# Shaping a nanobody against a bacterial DUF393 protein

The surface that this nanobody came to cover on its target, a bacterial DUF393 domain-containing protein, combined strands, helices and loops, with charged, polar and hydrophobic side chains among them.

Target sequence: MKPIQIFFYGNYLDYRLEITFYQRLKQKTPIKWIDISLRPDLLKIINKSTQEAQKTLFALDQNETLYEGLDAFCLIWETIQWLSWIPKLVRLPLVYQSCWIVYTISANMRFRLYRLRKKNHQND

Starting nanobody: EVQLVESGGGLVQPGGSLRLSCTTSTSISGFQLVGWYRQAPGKQRELVASINNGGSLEYADSMKGRFTISRDNARNTVFLEMNNLTTEDTAVYYCNAIKRLSPNRYKIYWGQGTQVTVSS

This is the structural model for those sequences.
Amino acid sequence: MKPIQIFFYGNYLDYRLEITFYQRLKQKTPIKWIDISLRPDLLKIINKSTQEAQKTLFALDQNETLYEGLDAFCLIWETIQWLSWIPKLVRLPLVYQSCWIVYTISANMRFRLYRLRKKNHQND
Amino acid sequence: EVQLVESGGGLVQPGGSLRLSCTTSTSISGFQLVGWYRQAPGKQRELVASINNGGSLEYADSMKGRFTISRDNARNTVFLEMNNLTTEDTAVYYCNAIKRLSPNRYKIYWGQGTQVTVSS
């Protein structure tokens, strides 16, 4: 069975904690977790840059459809048995748009804080 | 549905040349990116060359100068011209295309692959 592939930036602590939690849960299909901070070469499979993958999460399903952002998380939740109800709620009209806005703001804040912290280390 | 059909692979001697072709079943201008990957036995699939909708080219560093990607929008075909081949170029070569379905969703298409063998 072909696994779903999740491309994430492992230097974000919240991603590492969340993914560790998902790995303990029962999965309907195999998930291949790809930490692009360790293997940025694998981003060429989906033709994405490291900077794009630092901004958001990407997921590749079994049908070679690539999802980004909230849609990528929905794919993860669909794969996890006890979380598969979440995408059904997220995809309701207006709910999806609200979740997308919240995700986009959070992802942009995470990316900007990461860049700011990295600059401070280099200046020190 | 979208189909990618590769041709032009085969056996060639070191120093030889091959031209690979990939014909798409739909308009090639509908793809954001088309290109070629290869996978040698026991190795990971790697980018060889790609060309985007705007005509920007990308080559893997080891193939720059020896390989040339081009496309013919009228024939819905992308080409990979491979020159000065070595035994290290032996692999299955895959045609690849990426189509944007929506702002957050992309569909990735692969051909079945064509074998290129470089041996004396």

Numbering runs sequentially along each chain rather than by an antibody scheme. Every structure and effect described here was predicted by computer, not measured. The starting nanobody, which could not be placed reliably on the target, was the first running best.

## Mutant 1

Proline in place of Ile108, in the binder's CDR3, weakened predicted affinity. Neither design had a dependable position on the target, so contacts could not explain the loss.

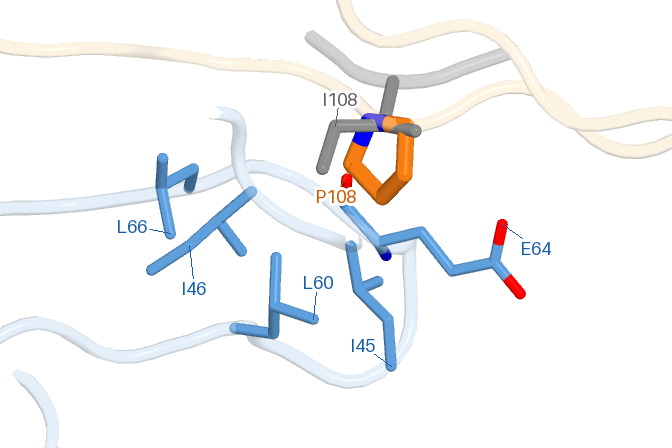
Proline (orange) in place of Ile108 (gray), with target Ile46, Leu60 and Glu64 (blue). Each close-up shows one of several predicted models, with close polar atoms joined by dashes; the discussion ignores those that don't recur across predictions.

## Mutant 2

With leucine in place of Glu58, in CDR2, the binder was predicted to hold the target less firmly. The replacement removed a negative charge, but the complex remained too uncertain to identify any lost partner.

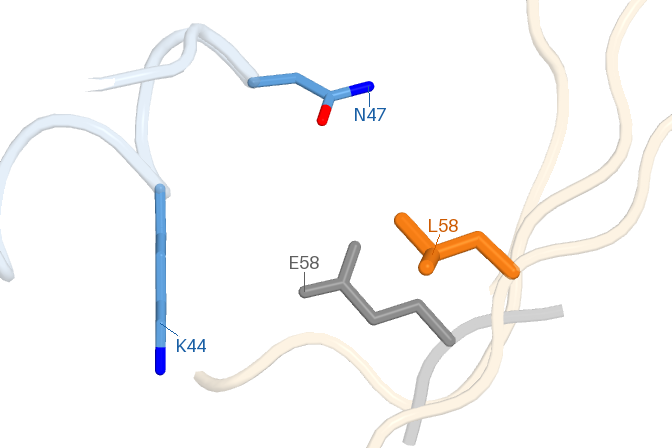
Leucine in place of Glu58, with target Lys44 and Asn47.

## Mutant 3

The mutant with glutamine in place of Ile108 engaged the target less strongly, as modelled, than the running best did. A hydrophobic side chain had become polar, although there were again no trustworthy contacts to compare.

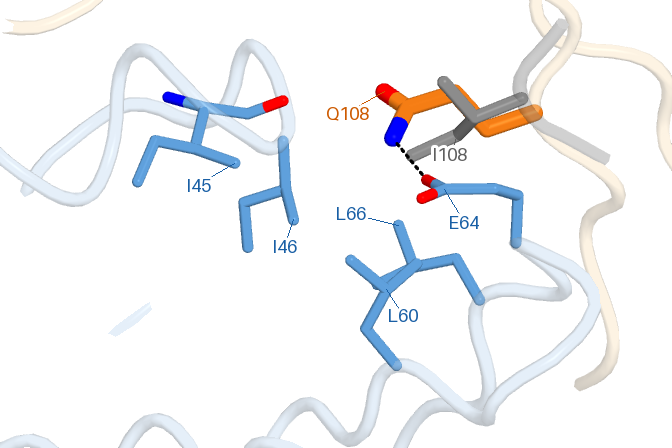
Glutamine in place of Ile108, with target Ile46, Leu60 and Glu64.

## Mutant 4

In predicted binding, phenylalanine in place of Leu33 in CDR1, arginine in place of Glu58, and asparagine and valine in place of CDR3's Arg105 and Tyr106 made the binder inferior to the running best. Its placement stayed unresolved and no single replacement could be blamed. The starting design remained the running best.

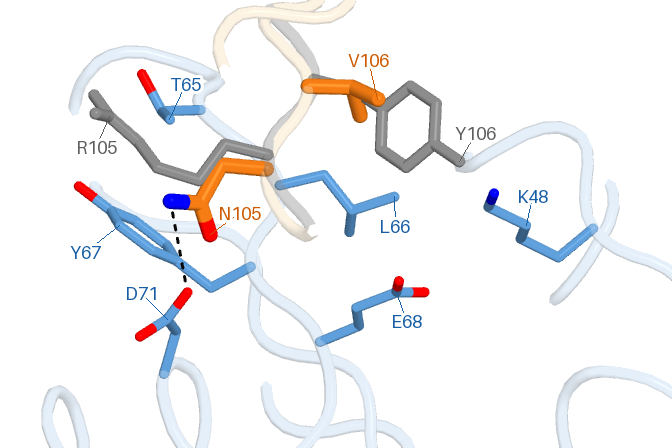
Valine and asparagine in place of Tyr106 and Arg105, with target Lys48, Leu66 and Tyr67.

## Mutant 5

Threonine in place of Asn104 and lysine in place of Arg105, both in CDR3, improved predicted affinity, and both were kept.

A well-defined complex now emerged. Binder Thr104 packed against target Glu68, shared a backbone hydrogen bond with it, and also hydrogen-bonded to target Asp71. Binder Lys105 rested on target Tyr67. A hydroxyl suits a carboxylate partner, and lysine's methylene groups can lie along an aromatic ring, so either replacement or both may have helped.

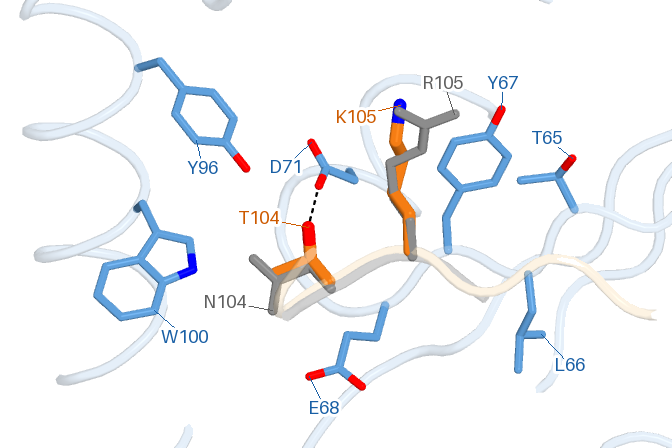
Threonine and lysine in place of Asn104 and Arg105, with target Tyr67, Glu68 and Asp71.

## Mutant 6

With glycine in place of both Leu33 and CDR3's Ile98, valine in place of Thr104 and threonine in place of Lys107, the binder was predicted to hold the target far less firmly.

Binder Leu33 and Ile98 had packed against target Asn47, and binder Lys107 had hydrogen-bonded to the backbone of target Asn63. The mutant had no clear placement. Glycine offers no side chain for packing and valine lacks threonine's hydroxyl, so several losses may have combined.

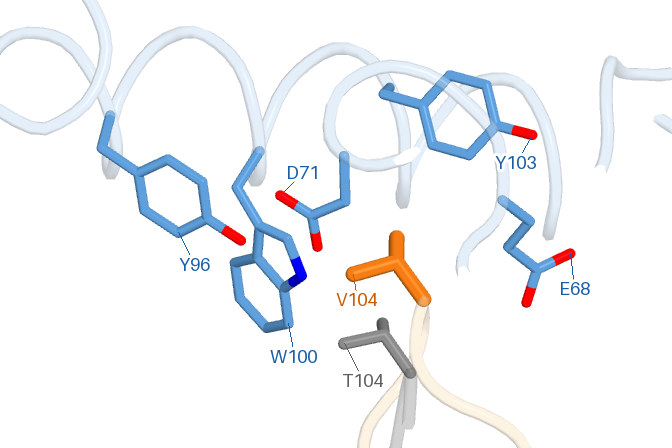
Valine in place of Thr104, with target Glu68 and Asp71.

## Mutant 7

The mutant with isoleucine in place of Leu33, glutamate in place of Tyr106 and valine in place of both Thr104 and Ile108 was computed to engage the target less strongly than the running best did.

Binder Tyr106 had hydrogen-bonded to target Lys48 and packed against it and target Leu66. Binder residues 104, 106 and 108 had also made backbone hydrogen bonds with target Glu68, Leu66 and Glu64 respectively, the alternating pattern of paired antiparallel strands. Changing all three side chains may have unsettled that pairing, as the complex became uncertain.

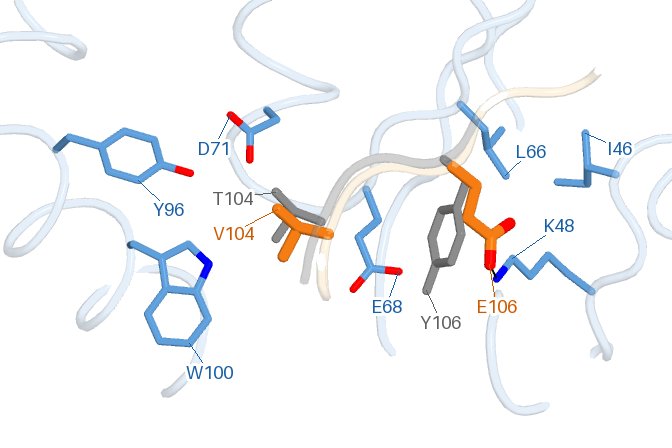
Glutamate and valine in place of Tyr106 and Thr104, with target Lys48, Leu66 and Asp71.

## Mutant 8

For expected binding, leucine in place of Ile98 left the binder inferior to the running best. The isoleucine had lain against target Asn47, whereas the mutant could not be positioned reliably. These residues are isomers, so shape probably mattered, perhaps isoleucine's branch close to the backbone.

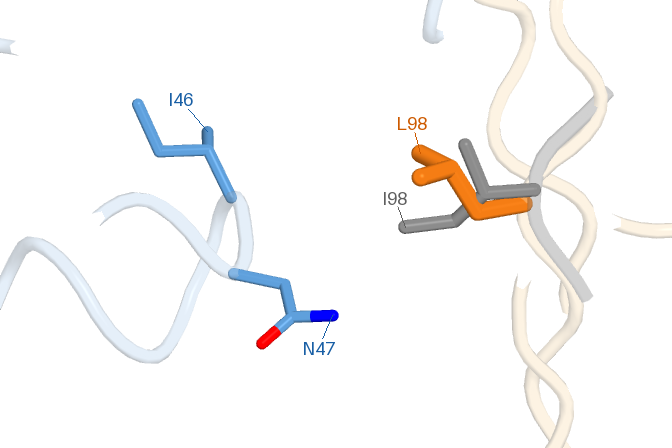
Leucine in place of Ile98, with target Ile46 and Asn47.

## Mutant 9

Isoleucine in place of Leu33 and serine in place of Ile108 greatly weakened predicted affinity. The earlier packing against target Asn47 and backbone bond with target Glu64 gave way to an ill-defined complex. Small, polar serine may have supported the paired strand poorly, though its effect was not isolated.

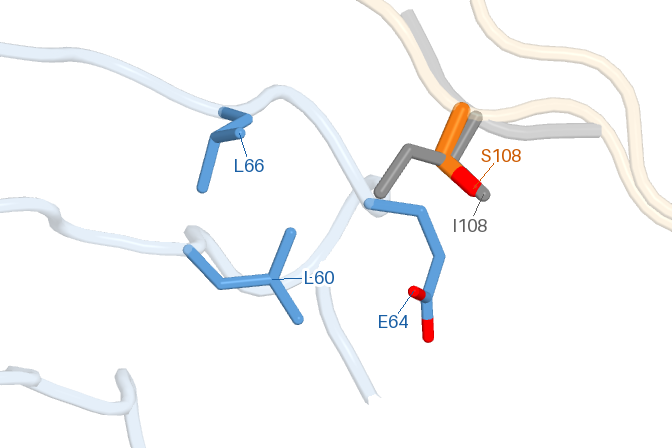
Serine in place of Ile108, with target Leu60, Glu64 and Leu66.

## Mutant 10

With valine in place of Ile108, the modelled binder held the target far less firmly.

The isoleucine's contact had been a backbone bond with target Glu64, which valine could also make, yet the binder lost its defined position. The contacts did not explain this, though side-chain length may have mattered. Mutant 7 included the same replacement and lost less, suggesting that effects did not simply add.

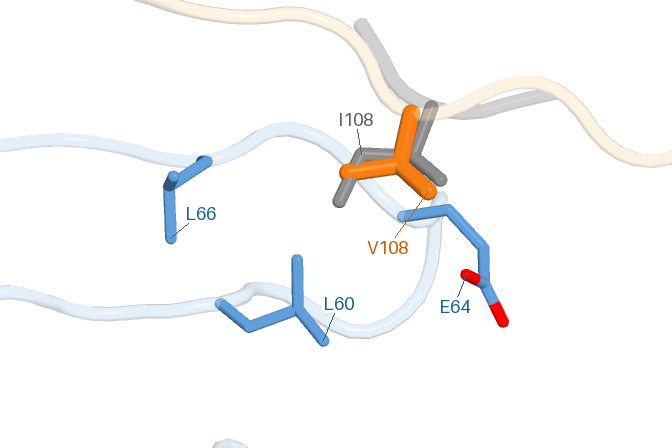
Valine in place of Ile108, with target Leu60, Glu64 and Leu66.

## Mutant 11

The mutant with glutamine in place of Lys107 was predicted to engage the target more strongly than the running best did, and took its place.

Binder Gln107 kept lysine's hydrogen bond to the backbone of target Asn63, added another to the backbone of target Glu64, and both hydrogen-bonded to and packed against target Thr65. An amide can donate and accept hydrogen bonds, whereas lysine's ammonium only donates, which plausibly suited this polar stretch.

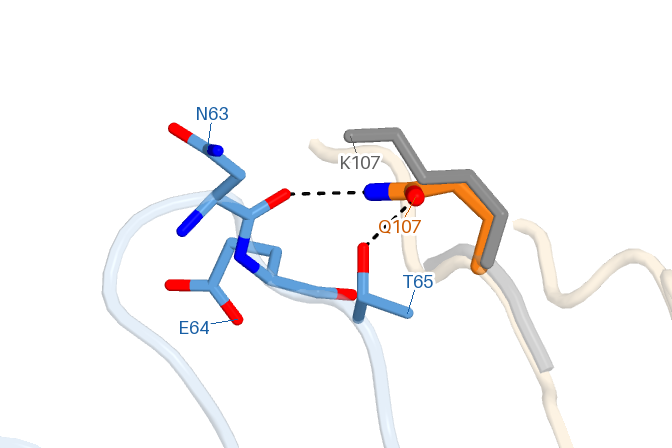
Glutamine in place of Lys107, with target Asn63, Glu64 and Thr65.

## Mutant 12

In computed binding, lysine in place of Leu33, isoleucine in place of Thr104, arginine in place of Tyr106 and glycine in place of Gln107 made the binder far inferior to the running best.

No reliable complex remained. The three CDR3 residues had hydrogen-bonded to target Asp71, Lys48 and Thr65, and arginine may have been repelled by that lysine, but the causes could not be separated.

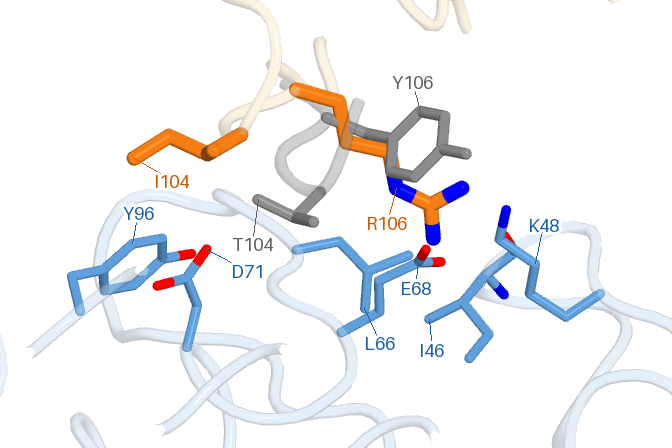
Arginine and isoleucine in place of Tyr106 and Thr104, overlaid on the earlier design's pose, with target Lys48, Leu66 and Asp71.

## Mutant 13

Leucine in place of Ile108 improved predicted affinity and was carried forward.

In the running best, the isoleucine by now packed against target Ile46 besides making its backbone bond with target Glu64. Leucine preserved both contacts and added packing against that glutamate, to which binder framework residue Trp110 gained a hydrogen bond. Keeping the hydrophobic bulk while moving the branch outward probably gave a closer fit.

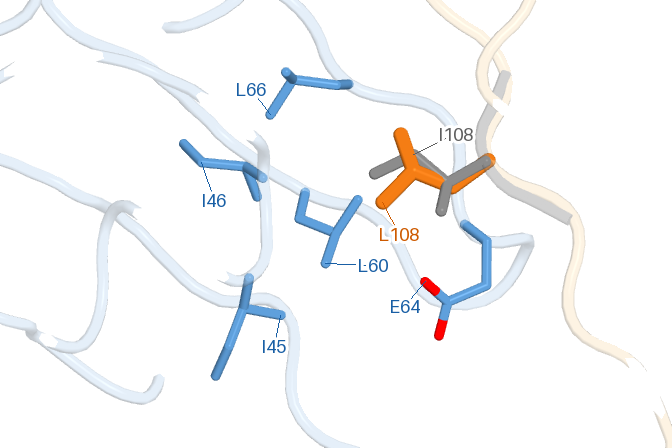
Leucine in place of Ile108, with target Ile46, Leu60 and Glu64.

## Mutant 14

With alanine in place of Leu33, valine in place of CDR3's Pro103, isoleucine in place of Gln107 and asparagine in place of Leu108, the binder was expected to hold the target far less firmly.

Binder Pro103 had only grazed target Glu68, whereas binder Gln107 and Leu108 had been closely engaged around target Glu64. Reversing their polar and hydrophobic characters was a plausible cause, although the mutant's own contacts were unresolved.

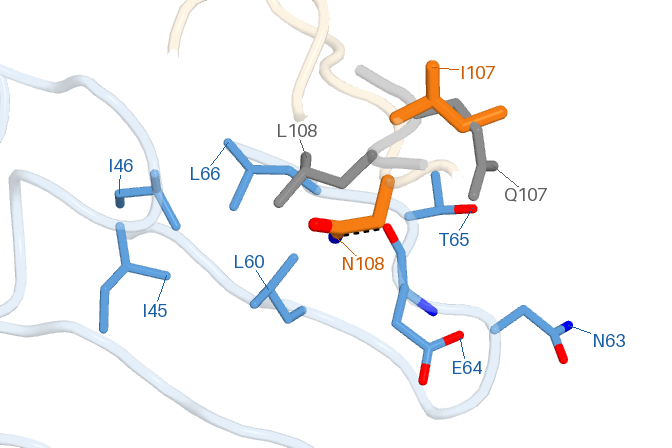
Asparagine and isoleucine in place of Leu108 and Gln107, with target Ile46, Glu64 and Thr65.

## Mutant 15

The mutant with tryptophan in place of Tyr106 engaged the target more strongly in the prediction than the running best did, and was kept.

Binder Trp106 gave up tyrosine's hydrogen bond to target Lys48, but retained the packing there and both contacts with target Leu66. It also reached target Phe58 and Glu68. Elsewhere, binder Thr104 and Leu108 stopped packing against target Glu68 and Glu64 respectively. The broader ring's coverage apparently outweighed these losses.

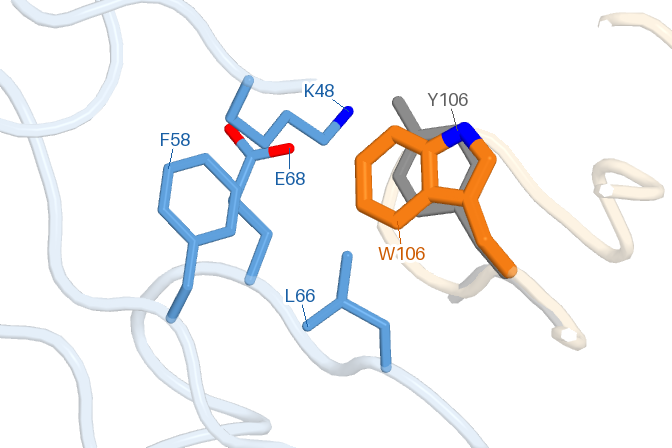
Tryptophan in place of Tyr106, with target Lys48, Phe58, Leu66 and Glu68.

## Mutant 16

In predicted binding, threonine, leucine and asparagine in place of CDR1's Ser29, Phe31 and Leu33, with glycine in place of CDR3's Ser102, made the binder superior to the running best. All four were kept.

Binder Asn33 packed against target Asn47 as leucine had, and the other three positions made no lasting target contact before or after. Binder Thr104 regained its packing against target Glu68, and binder Lys105 now rested on target Thr65 too. The gain may have come indirectly through loop shape, and no single replacement could be credited.

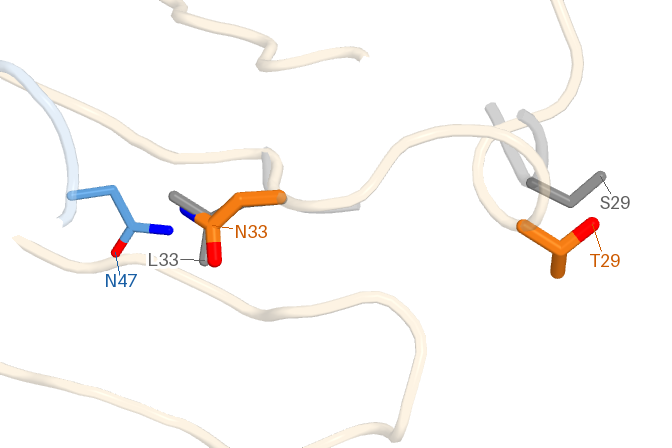
Asparagine and threonine in place of Leu33 and Ser29, with target Asn47.

## What the predictions favor

Mutant 16 was the overall best, with a confidently modelled interface and far better predicted binding than the starting nanobody.

Final sequence: EVQLVESGGGLVQPGGSLRLSCTTSTSITGLQNVGWYRQAPGKQRELVASINNGGSLEYADSMKGRFTISRDNARNTVFLEMNNLTTEDTAVYYCNAIKRLGPTKWQLYWGQGTQVTVSS

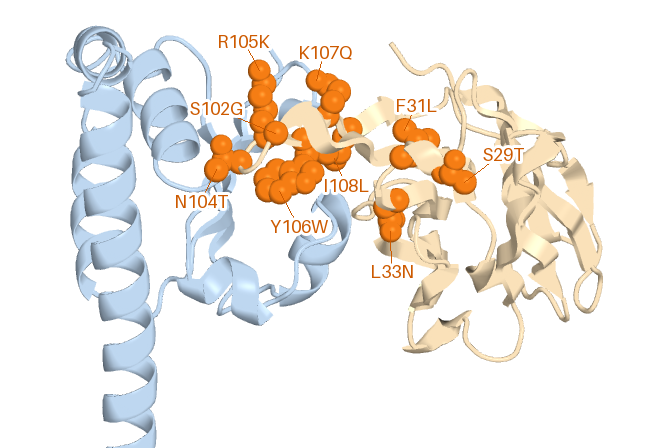
The final complex, with the target pale blue, the binder pale orange and side chains that differ from the start as orange spheres.

The predictions favor a CDR3 whose backbone pairs with the target strand from Glu64 to Glu68. On the binder, they favor a large aromatic at 106 spanning target Lys48, Phe58 and Leu66, glutamine at 107 bonding along target Asn63 to Thr65, and leucine at 108 against target Ile46 and Leu60. Binder Thr104 and Lys105, meeting target Asp71 and Tyr67, are favored as a pair.

A second patch completed the interface. Binder Asn33 and Ile98 packed against target Asn47, binder Glu58 formed a salt bridge with target Lys44, and the binder's framework residues Tyr37, Gln44 and Leu47 covered target Leu42, Lys44 and Ile45.

The predictions argue against proline, polar or shorter side chains at binder position 108, and against leucine at 58 or 98. More tentatively, since these replacements came only in groups, they disfavor losing the hydroxyl at 104 or the aromatic ring at 106.